# Fitting a nanobody to a plasmid stabilization protein

Phe23 stands out on the helical face of this target, a plasmid stabilization protein from Bacteroidia. Its aromatic ring sits near Leu19, in a site rich in charged residues such as Lys33, Asp35 and Arg36. The binder is a nanobody, and numbering runs sequentially along each chain. All structures here are predicted, and every binding verdict is computed from them, not measured.

Target: MSYPVRYSTRAYTEYEEILEYVFENFGANVAAKIDRYFEEMIDHIAVNPYLYPYSNKKKNLRRCVISSQTTLYYRFNGEYVELASFRGNRMNPETLSL

Starting nanobody: QVQLQESGGGLVQPGGSLRLSCAASGDNFDKYTVGWYRQAPGHQRELVAVKFVSGPSFYTESVKGRFTISRDNARKMVYLQMNSLKPEDTAVYYCNAADAGYSIYDEDDYAYWGQGTQVTVSS

A model of the two together, with the target as the first chain:
Amino acid sequence: MSYPVRYSTRAYTEYEEILEYVFENFGANVAAKIDRYFEEMIDHIAVNPYLYPYSNKKKNLRRCVISSQTTLYYRFNGEYVELASFRGNRMNPETLSL
Amino acid sequence: QVQLQESGGGLVQPGGSLRLSCAASGDNFDKYTVGWYRQAPGHQRELVAVKFVSGPSFYTESVKGRFTISRDNARKMVYLQMNSLKPEDTAVYYCNAADAGYSIYDEDDYAYWGQGTQVTVSS
């Protein structure tokens, strides 16, 4: 069983910006691979929201380092996973740990 | 494997609208990035729109603001709403579904294509 996953407005905007950068600079196929990889990492969190450690326990914020270039911050409230932010620079597929 | 069949093409006047549909069959449709490509006679096939599994959509510059890609995973459908059509939009439009691997070097990347539907924009 997995929990529902929700993007905050900030997280969705940041994710869209990452994919747009990859799409414009490396093409649709590379962007699709990054999208698939991120979706599978998010699915792992949905199955076990406690998988990654707190980055800020007071704010209930957990941190998943997706690659050397991108970190996902999320919260879990016992009912669903909220994706809070994707932090990263422009993604270069050759430097991603994919 | 995925099979794709387009429909909805036809003849339309400049400024008109069409909605293309693409029916998918096979397993794992919800795992594929979907898109529309087009090819005019004597030209290479070009990307028109792409919609990623996660939701974001991107468009070639010439169609931004006029075309909208959407999908319905439950019905296994991909759509392209085309508004404000211009003569340069005349082409065969192909539905596409891509099964991309995790790595940019992965040889298991596959793209599935429909047979195409003709869109003609003429006075």

Each design is built from, and compared with, the best so far, called the working design.

## S54N

The binder's Ser54, in CDR2, rests against target Tyr15 and Glu39 and hydrogen-bonds to Asp35 through both backbone and side chain. How would S54N change engagement with the target?

Predicted engagement weakens sharply, and no reliable pose emerges. Asparagine is polar too, but probably too long to keep serine's bonding geometry.

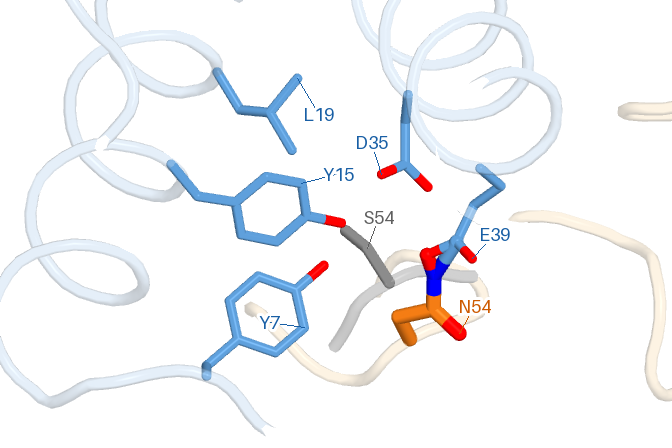
S54N near target Tyr15, Asp35 and Glu39, with the old side chain gray, the new one orange and target residues blue. In every panel, a dashed line is a polar contact in that particular model; the description keeps to bonds found in a majority of the models.

## S103V

In CDR3, the binder's Ser103 makes a backbone hydrogen bond to target Lys33. Is S103V a better or worse candidate to order?

Worse; predicted binding drops. Valine finds no lasting contact, and neighboring Tyr102 loses its hold on target Arg36 and Glu40. A branched, nonpolar side chain may unsettle the loop.

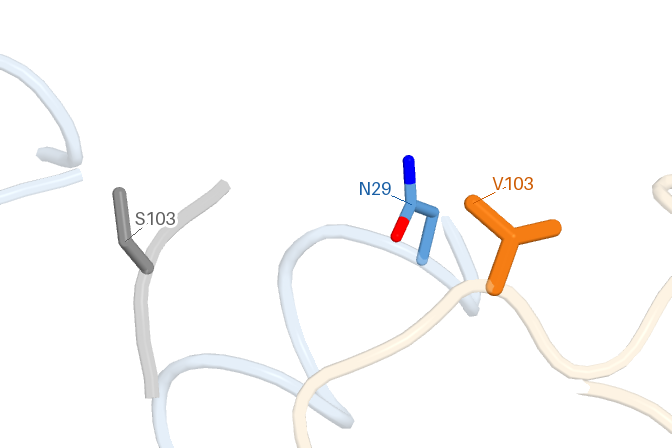
S103V and target Asn29, with the old binder laid onto the new pose.

## S103N

Asparagine now replaces the same serine, whose backbone bonds to target Lys33. Is S103N predicted to be the better binder?

No, it is predicted comparable. Asparagine lacks that bond and only grazes target Leu98, which suggests the bond is dispensable.

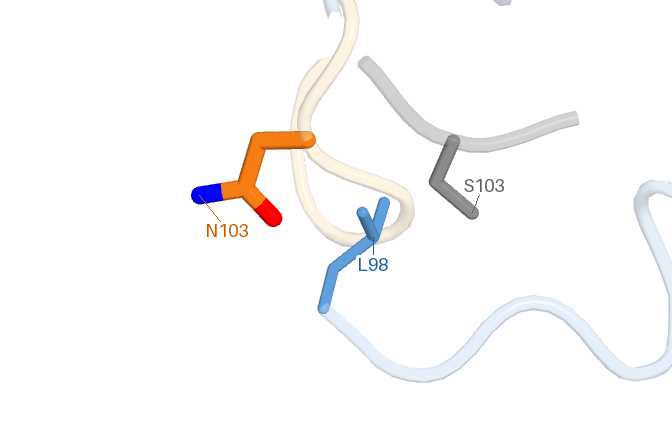
S103N and target Leu98, with the old binder laid onto the new pose.

## I104W

The binder's Ile104, in CDR3, lies against target Lys33 and Pro93. What does I104W do to engagement?

Predicted engagement is essentially unchanged. Tryptophan keeps those partners and reaches target Val30, Leu96 and Leu98. The contacts do not explain why this broader reach brings no gain.

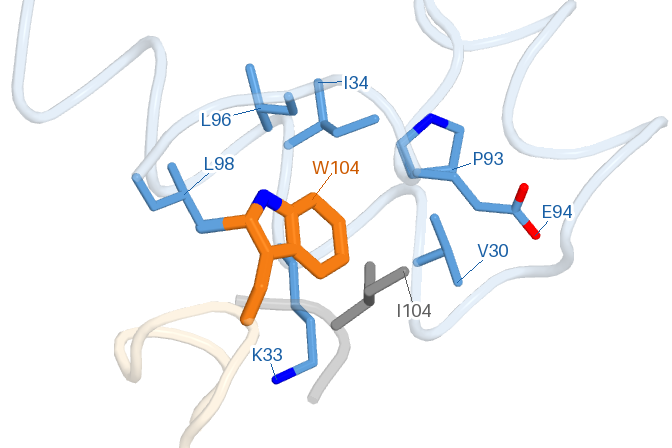
I104W among target Val30, Lys33, Pro93, Leu96 and Leu98.

## F52Y

The binder's Phe52, in CDR2, nestles among target Leu19, Ala31, Ala32 and Asp35. Would F52Y be a better or worse order?

Far worse by prediction, with no dependable pose. Tyrosine adds only a hydroxyl, but this largely nonpolar spot probably offers it neither room nor a good bonding partner.

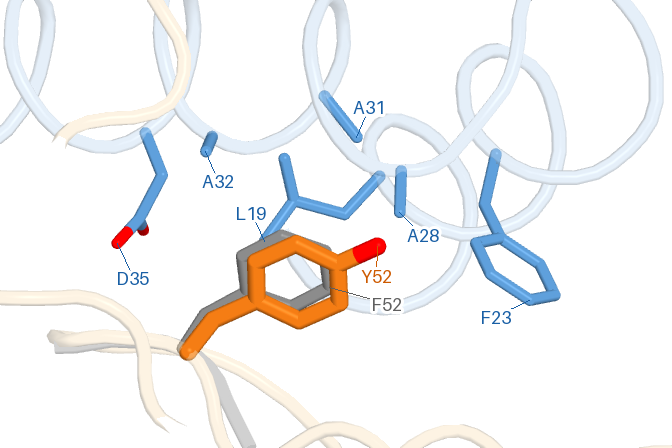
F52Y near target Leu19, Ala31, Ala32 and Asp35, with the variant laid onto the earlier pose.

## Y105R

The binder's Tyr105, in CDR3, just brushes target Glu94. Is Y105R expected to bind better?

No, it is expected to be comparable. Arginine forms no steady contact despite the opposite charge, although binder Pro56 picks up target Tyr15. Position 105 appears peripheral.

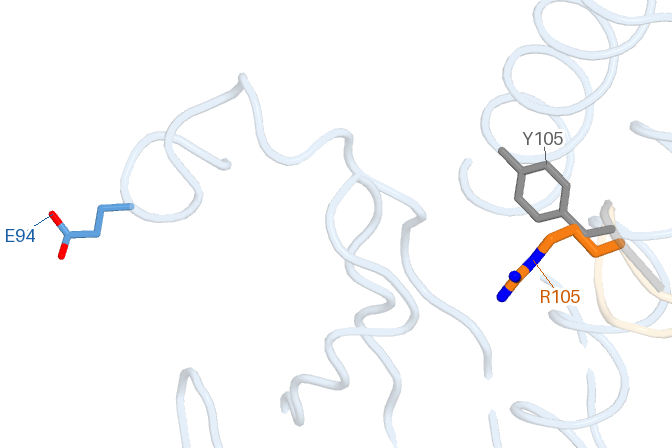
Y105R beside target Glu94.

## P56V

The binder's Pro56, in CDR2, contacts target Tyr12, Glu16 and Leu19. How would P56V alter engagement?

It strengthens predicted engagement and becomes the working design. Valine settles against target Tyr15 and Leu19, while binder Phe52 loses touch with Leu19 and binder Phe58 with Glu16. A compact, branched side chain may fit this hydrophobic patch better, or removing proline may relax the loop.

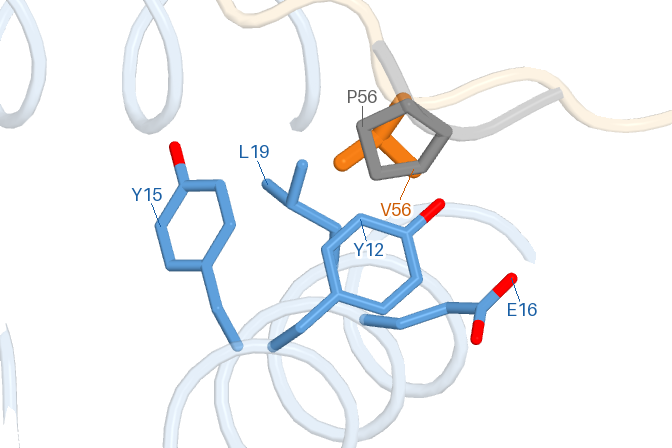
P56V beside target Tyr12, Tyr15, Glu16 and Leu19.

## A100D

The binder's Ala100, in CDR3, sits against target Ala32 and Lys33. Would ordering A100D give a better or worse binder?

A much worse one, the prediction says. Aspartate forms a salt bridge with target Arg36, and binder Phe52 regains Leu19. However, alanine's contacts vanish, as does a backbone hydrogen bond from binder Asp106 to Lys33. A larger, charged group probably displaces the loop from the helix.

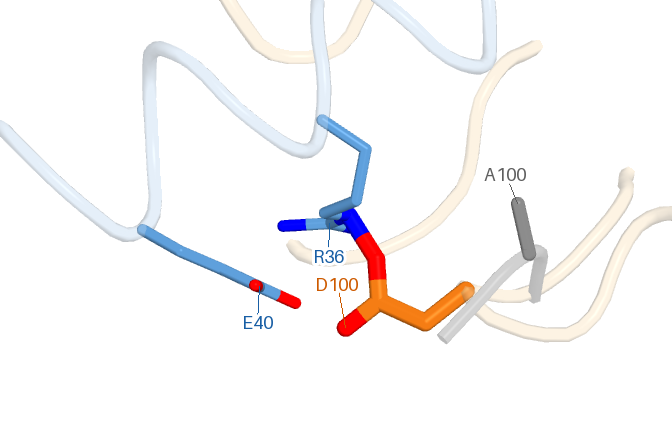
A100D near target Arg36 and Glu40, with the old binder laid onto the new pose.

## T33M, Y102Q and E107Q

The binder's Thr33, in CDR1, touches target Ala32. In CDR3, Tyr102 lies on target Arg36 and Glu40, hydrogen-bonding to the latter, while Glu107 has no stable partner. Are T33M, Y102Q and E107Q together predicted to bind better?

No, they are predicted worse. Methionine keeps Ala32, Gln107 remains unengaged, and Gln102 merely skims target Lys33, to which binder Asp106 loses its bond. Losing tyrosine's contacts may matter, but no substitution is tested alone.

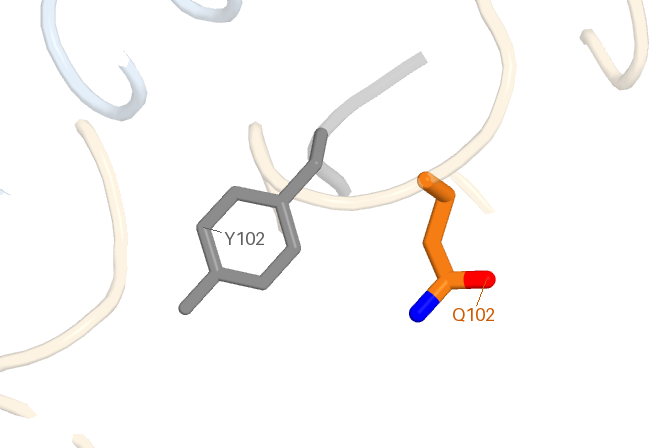
Y102Q with the old binder laid onto the new pose and no target residue close enough to draw.

## V50E, S103N and D109L

The binder's Val50, in CDR2, meets target Phe23. In CDR3, Ser103 bonds to target Lys33 through its backbone, and Asp109 now only grazes that lysine. How would V50E, S103N and D109L change engagement?

They weaken it in the model. Glutamate makes glancing contact with target Phe23 and Ala28, asparagine brushes Lys33, and leucine reaches Asn29. New backbone bonds from binder Lys31 and Ala100 do not compensate. Since S103N alone was neutral earlier, the likelier causes are placing charge beside Phe23 or removing it near Lys33.

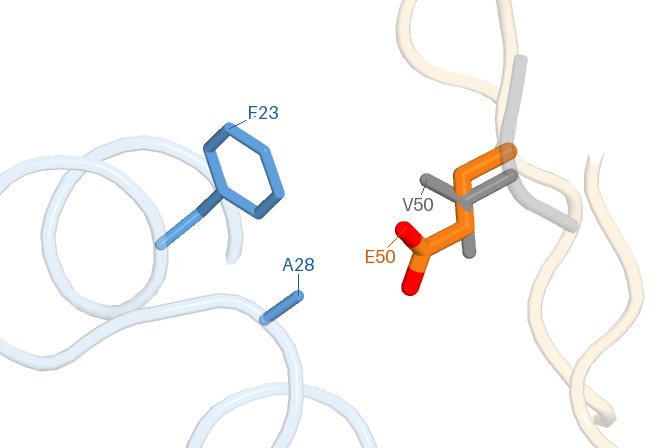
V50E beside target Phe23 and Ala28.

## T33M, S54R and V56L

The binder's Thr33 touches target Ala32, Ser54 bonds to Asp35 beside Tyr15 and Glu39, and Val56 covers Tyr15 and Leu19. Is T33M with S54R and V56L a better or worse choice to order?

Far worse; predicted binding falls and the pose becomes uncertain. Crowding at position 54 would agree with S54N, though all three side chains grow and any could contribute.

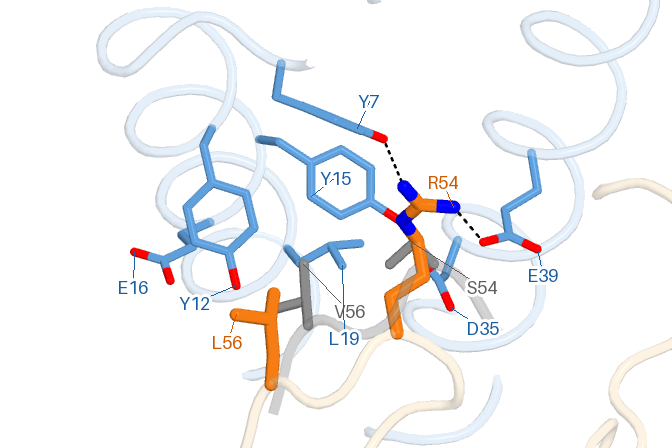
S54R and V56L near target Tyr15, Leu19, Asp35 and Glu39.

## A98L

The binder's Ala98, in CDR3, makes no consistent contact with the target. Is A98L predicted to be the better binder?

Yes, it is predicted better and joins P56V in the working design. Leucine reaches target Asn29, probably filling a gap that alanine is too short to span.

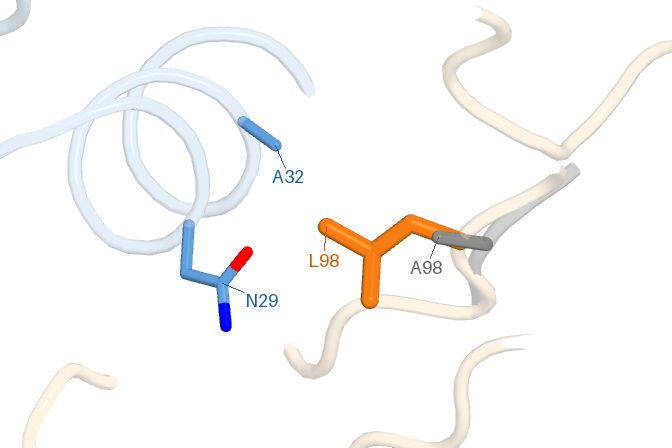
A98L near target Asn29 and Ala32.

## L98F, Y102P and I104L

In CDR3, the binder's Leu98 touches target Asn29, Tyr102 engages Arg36 and Glu40, and Ile104 now only skims Val30 and Lys33. What do L98F, Y102P and I104L do to engagement?

They strengthen predicted engagement, and all three enter the working design. Phenylalanine spans target Asn29 and Ala32, proline rests on Glu40, and leucine meets Ile34 and Tyr37. Binder Lys31 also settles against Arg36. Better nonpolar packing or a stiffer loop could be responsible, but the credit cannot be divided. Tyrosine's hydrogen bond is evidently not required here.

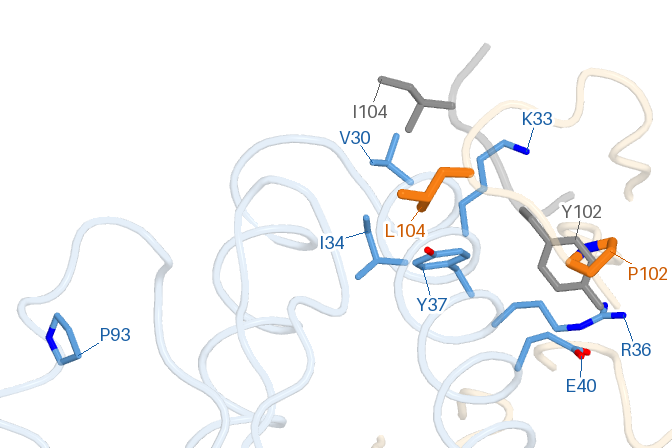
Y102P and I104L near target Ile34, Arg36, Tyr37 and Glu40.

## F52R, S54Y and L104Y

The binder's Phe52 sits among target Leu19, Ala31, Ala32 and Asp35, Ser54 bonds to Asp35, and Leu104 meets Ile34 and Tyr37. Would F52R, S54Y and L104Y make a better or worse order?

Much worse in the prediction, which yields no trustworthy pose. Positions 52 and 54 each rejected a milder substitution, so they are plausible causes, although L104Y cannot be cleared.

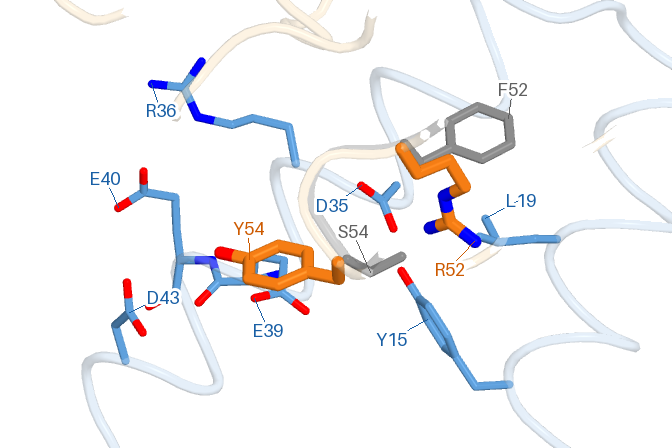
F52R and S54Y near target Tyr15, Leu19, Asp35 and Glu39, with the variant laid onto the earlier pose.

## F58T

The binder's Phe58, in CDR2, lies across target Leu19, Glu20 and Phe23. Is F58T expected to bind better?

No, it is expected to bind worse. Threonine scarcely reaches Glu20 and Phe23, and binder Lys31 loses target Arg36 as CDR3 contacts shift. A small polar side chain probably cannot cover the patch as the ring does.

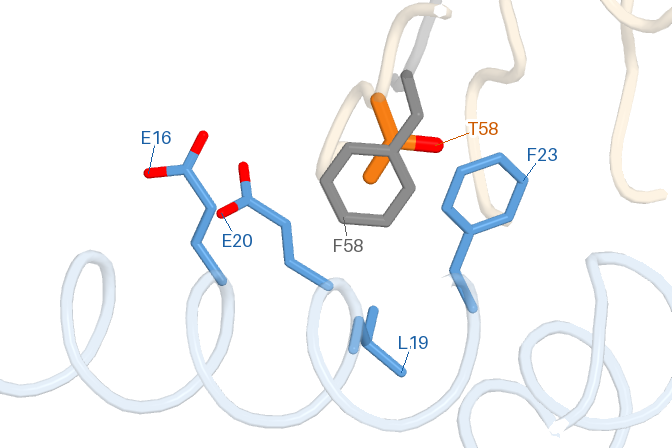
F58T near target Leu19, Glu20 and Phe23.

## N28G, A100V and D108S

The binder's Asn28, in CDR1, and Asp108, in CDR3, have no steady partners. Its Ala100 contacts target Ala32, Lys33 and Arg36, with a backbone bond to Lys33. How would N28G, A100V and D108S affect engagement?

Predicted engagement weakens. Glycine and serine stay unengaged, while valine keeps alanine's neighbors but moves the backbone bond to Arg36. Binder Lys31 loses Arg36, and Leu104 trades target Tyr37 for Lys33. Extra bulk at position 100 may shift the loop, as suspected for A100D, but the other substitutions could also affect loop shape.

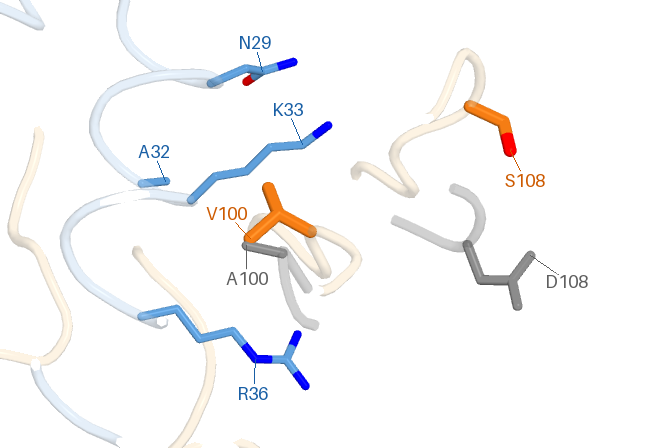
A100V and D108S with target Asn29, Ala32, Lys33 and Arg36.

## F58P

Proline now replaces the binder's Phe58, which covers target Leu19, Glu20 and Phe23. Is F58P a better or worse candidate to order?

Worse; modelled binding drops. Proline retains only Phe23, and binder Val53 loses target Glu39. As with threonine, reduced coverage is the likely reason.

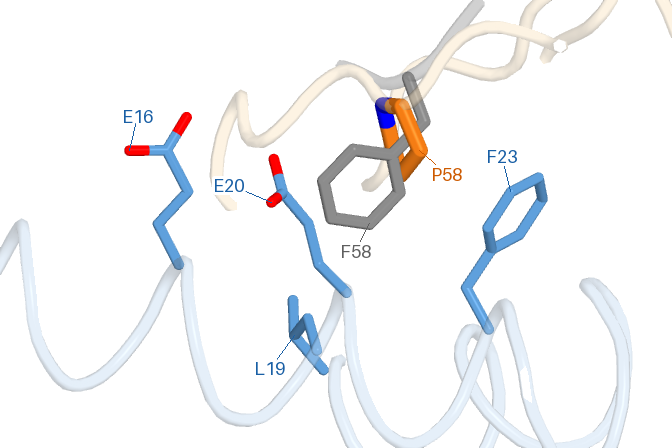
F58P near target Leu19, Glu20 and Phe23.

## S103D

The binder's Ser103 now lightly touches target Lys33 and Tyr37. Is S103D predicted to be the better binder?

No, it is predicted comparable and is not kept. Aspartate bonds to Lys33 through its backbone, and binder Leu104 also gains that lysine. Position 103 seems to tolerate small polar residues without rewarding them.

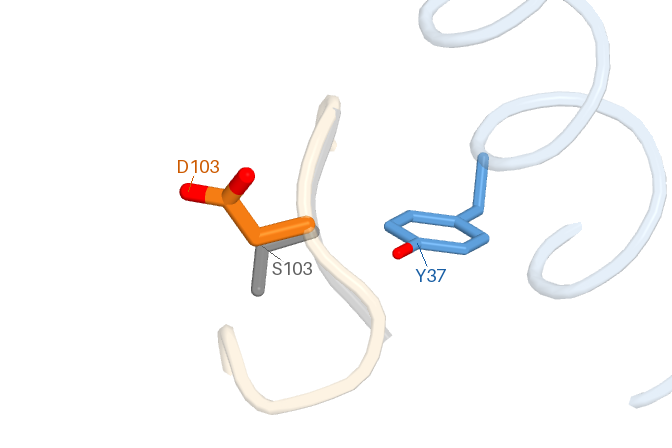
S103D beside target Tyr37.

## What this target wants from a binder

The best design carries P56V, A98F (by way of leucine), Y102P and I104L. It is predicted to bind far better than the start, with a confidently modelled interface.

Final nanobody: QVQLQESGGGLVQPGGSLRLSCAASGDNFDKYTVGWYRQAPGHQRELVAVKFVSGVSFYTESVKGRFTISRDNARKMVYLQMNSLKPEDTAVYYCNAFDAGPSLYDEDDYAYWGQGTQVTVSS

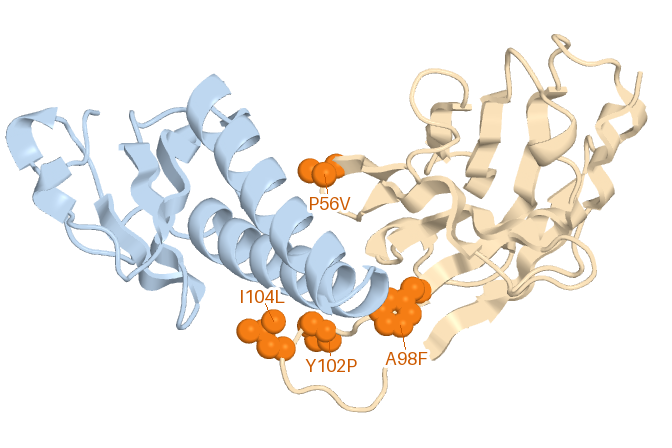
The final complex, with the target pale blue, the binder pale orange and side chains that differ from the start as orange spheres.

In the binder's CDR2, the predictions favor phenylalanine at 52 against target Leu19, Ala31 and Ala32, and serine at 54 bonded to Asp35. They also favor valine at 56 on Tyr15 and Leu19, and phenylalanine at 58 across Leu19 and Phe23.

In CDR3, they favor a large hydrophobic residue at 98 against target Asn29 and a small alanine at 100. Pro102 on target Glu40 and Leu104 on Ile34 and Tyr37 are supported only together with Phe98. Binder Asp99 and Asp109 form salt bridges with target Arg36 and Lys33, though neither is tested alone.

The predictions argue against adding a hydroxyl at binder position 52, enlarging 54, shrinking 58, or placing aspartate at 100 or valine at 103. Overall, they favor a close fit against the helices over added bulk or a new salt bridge that costs existing packing.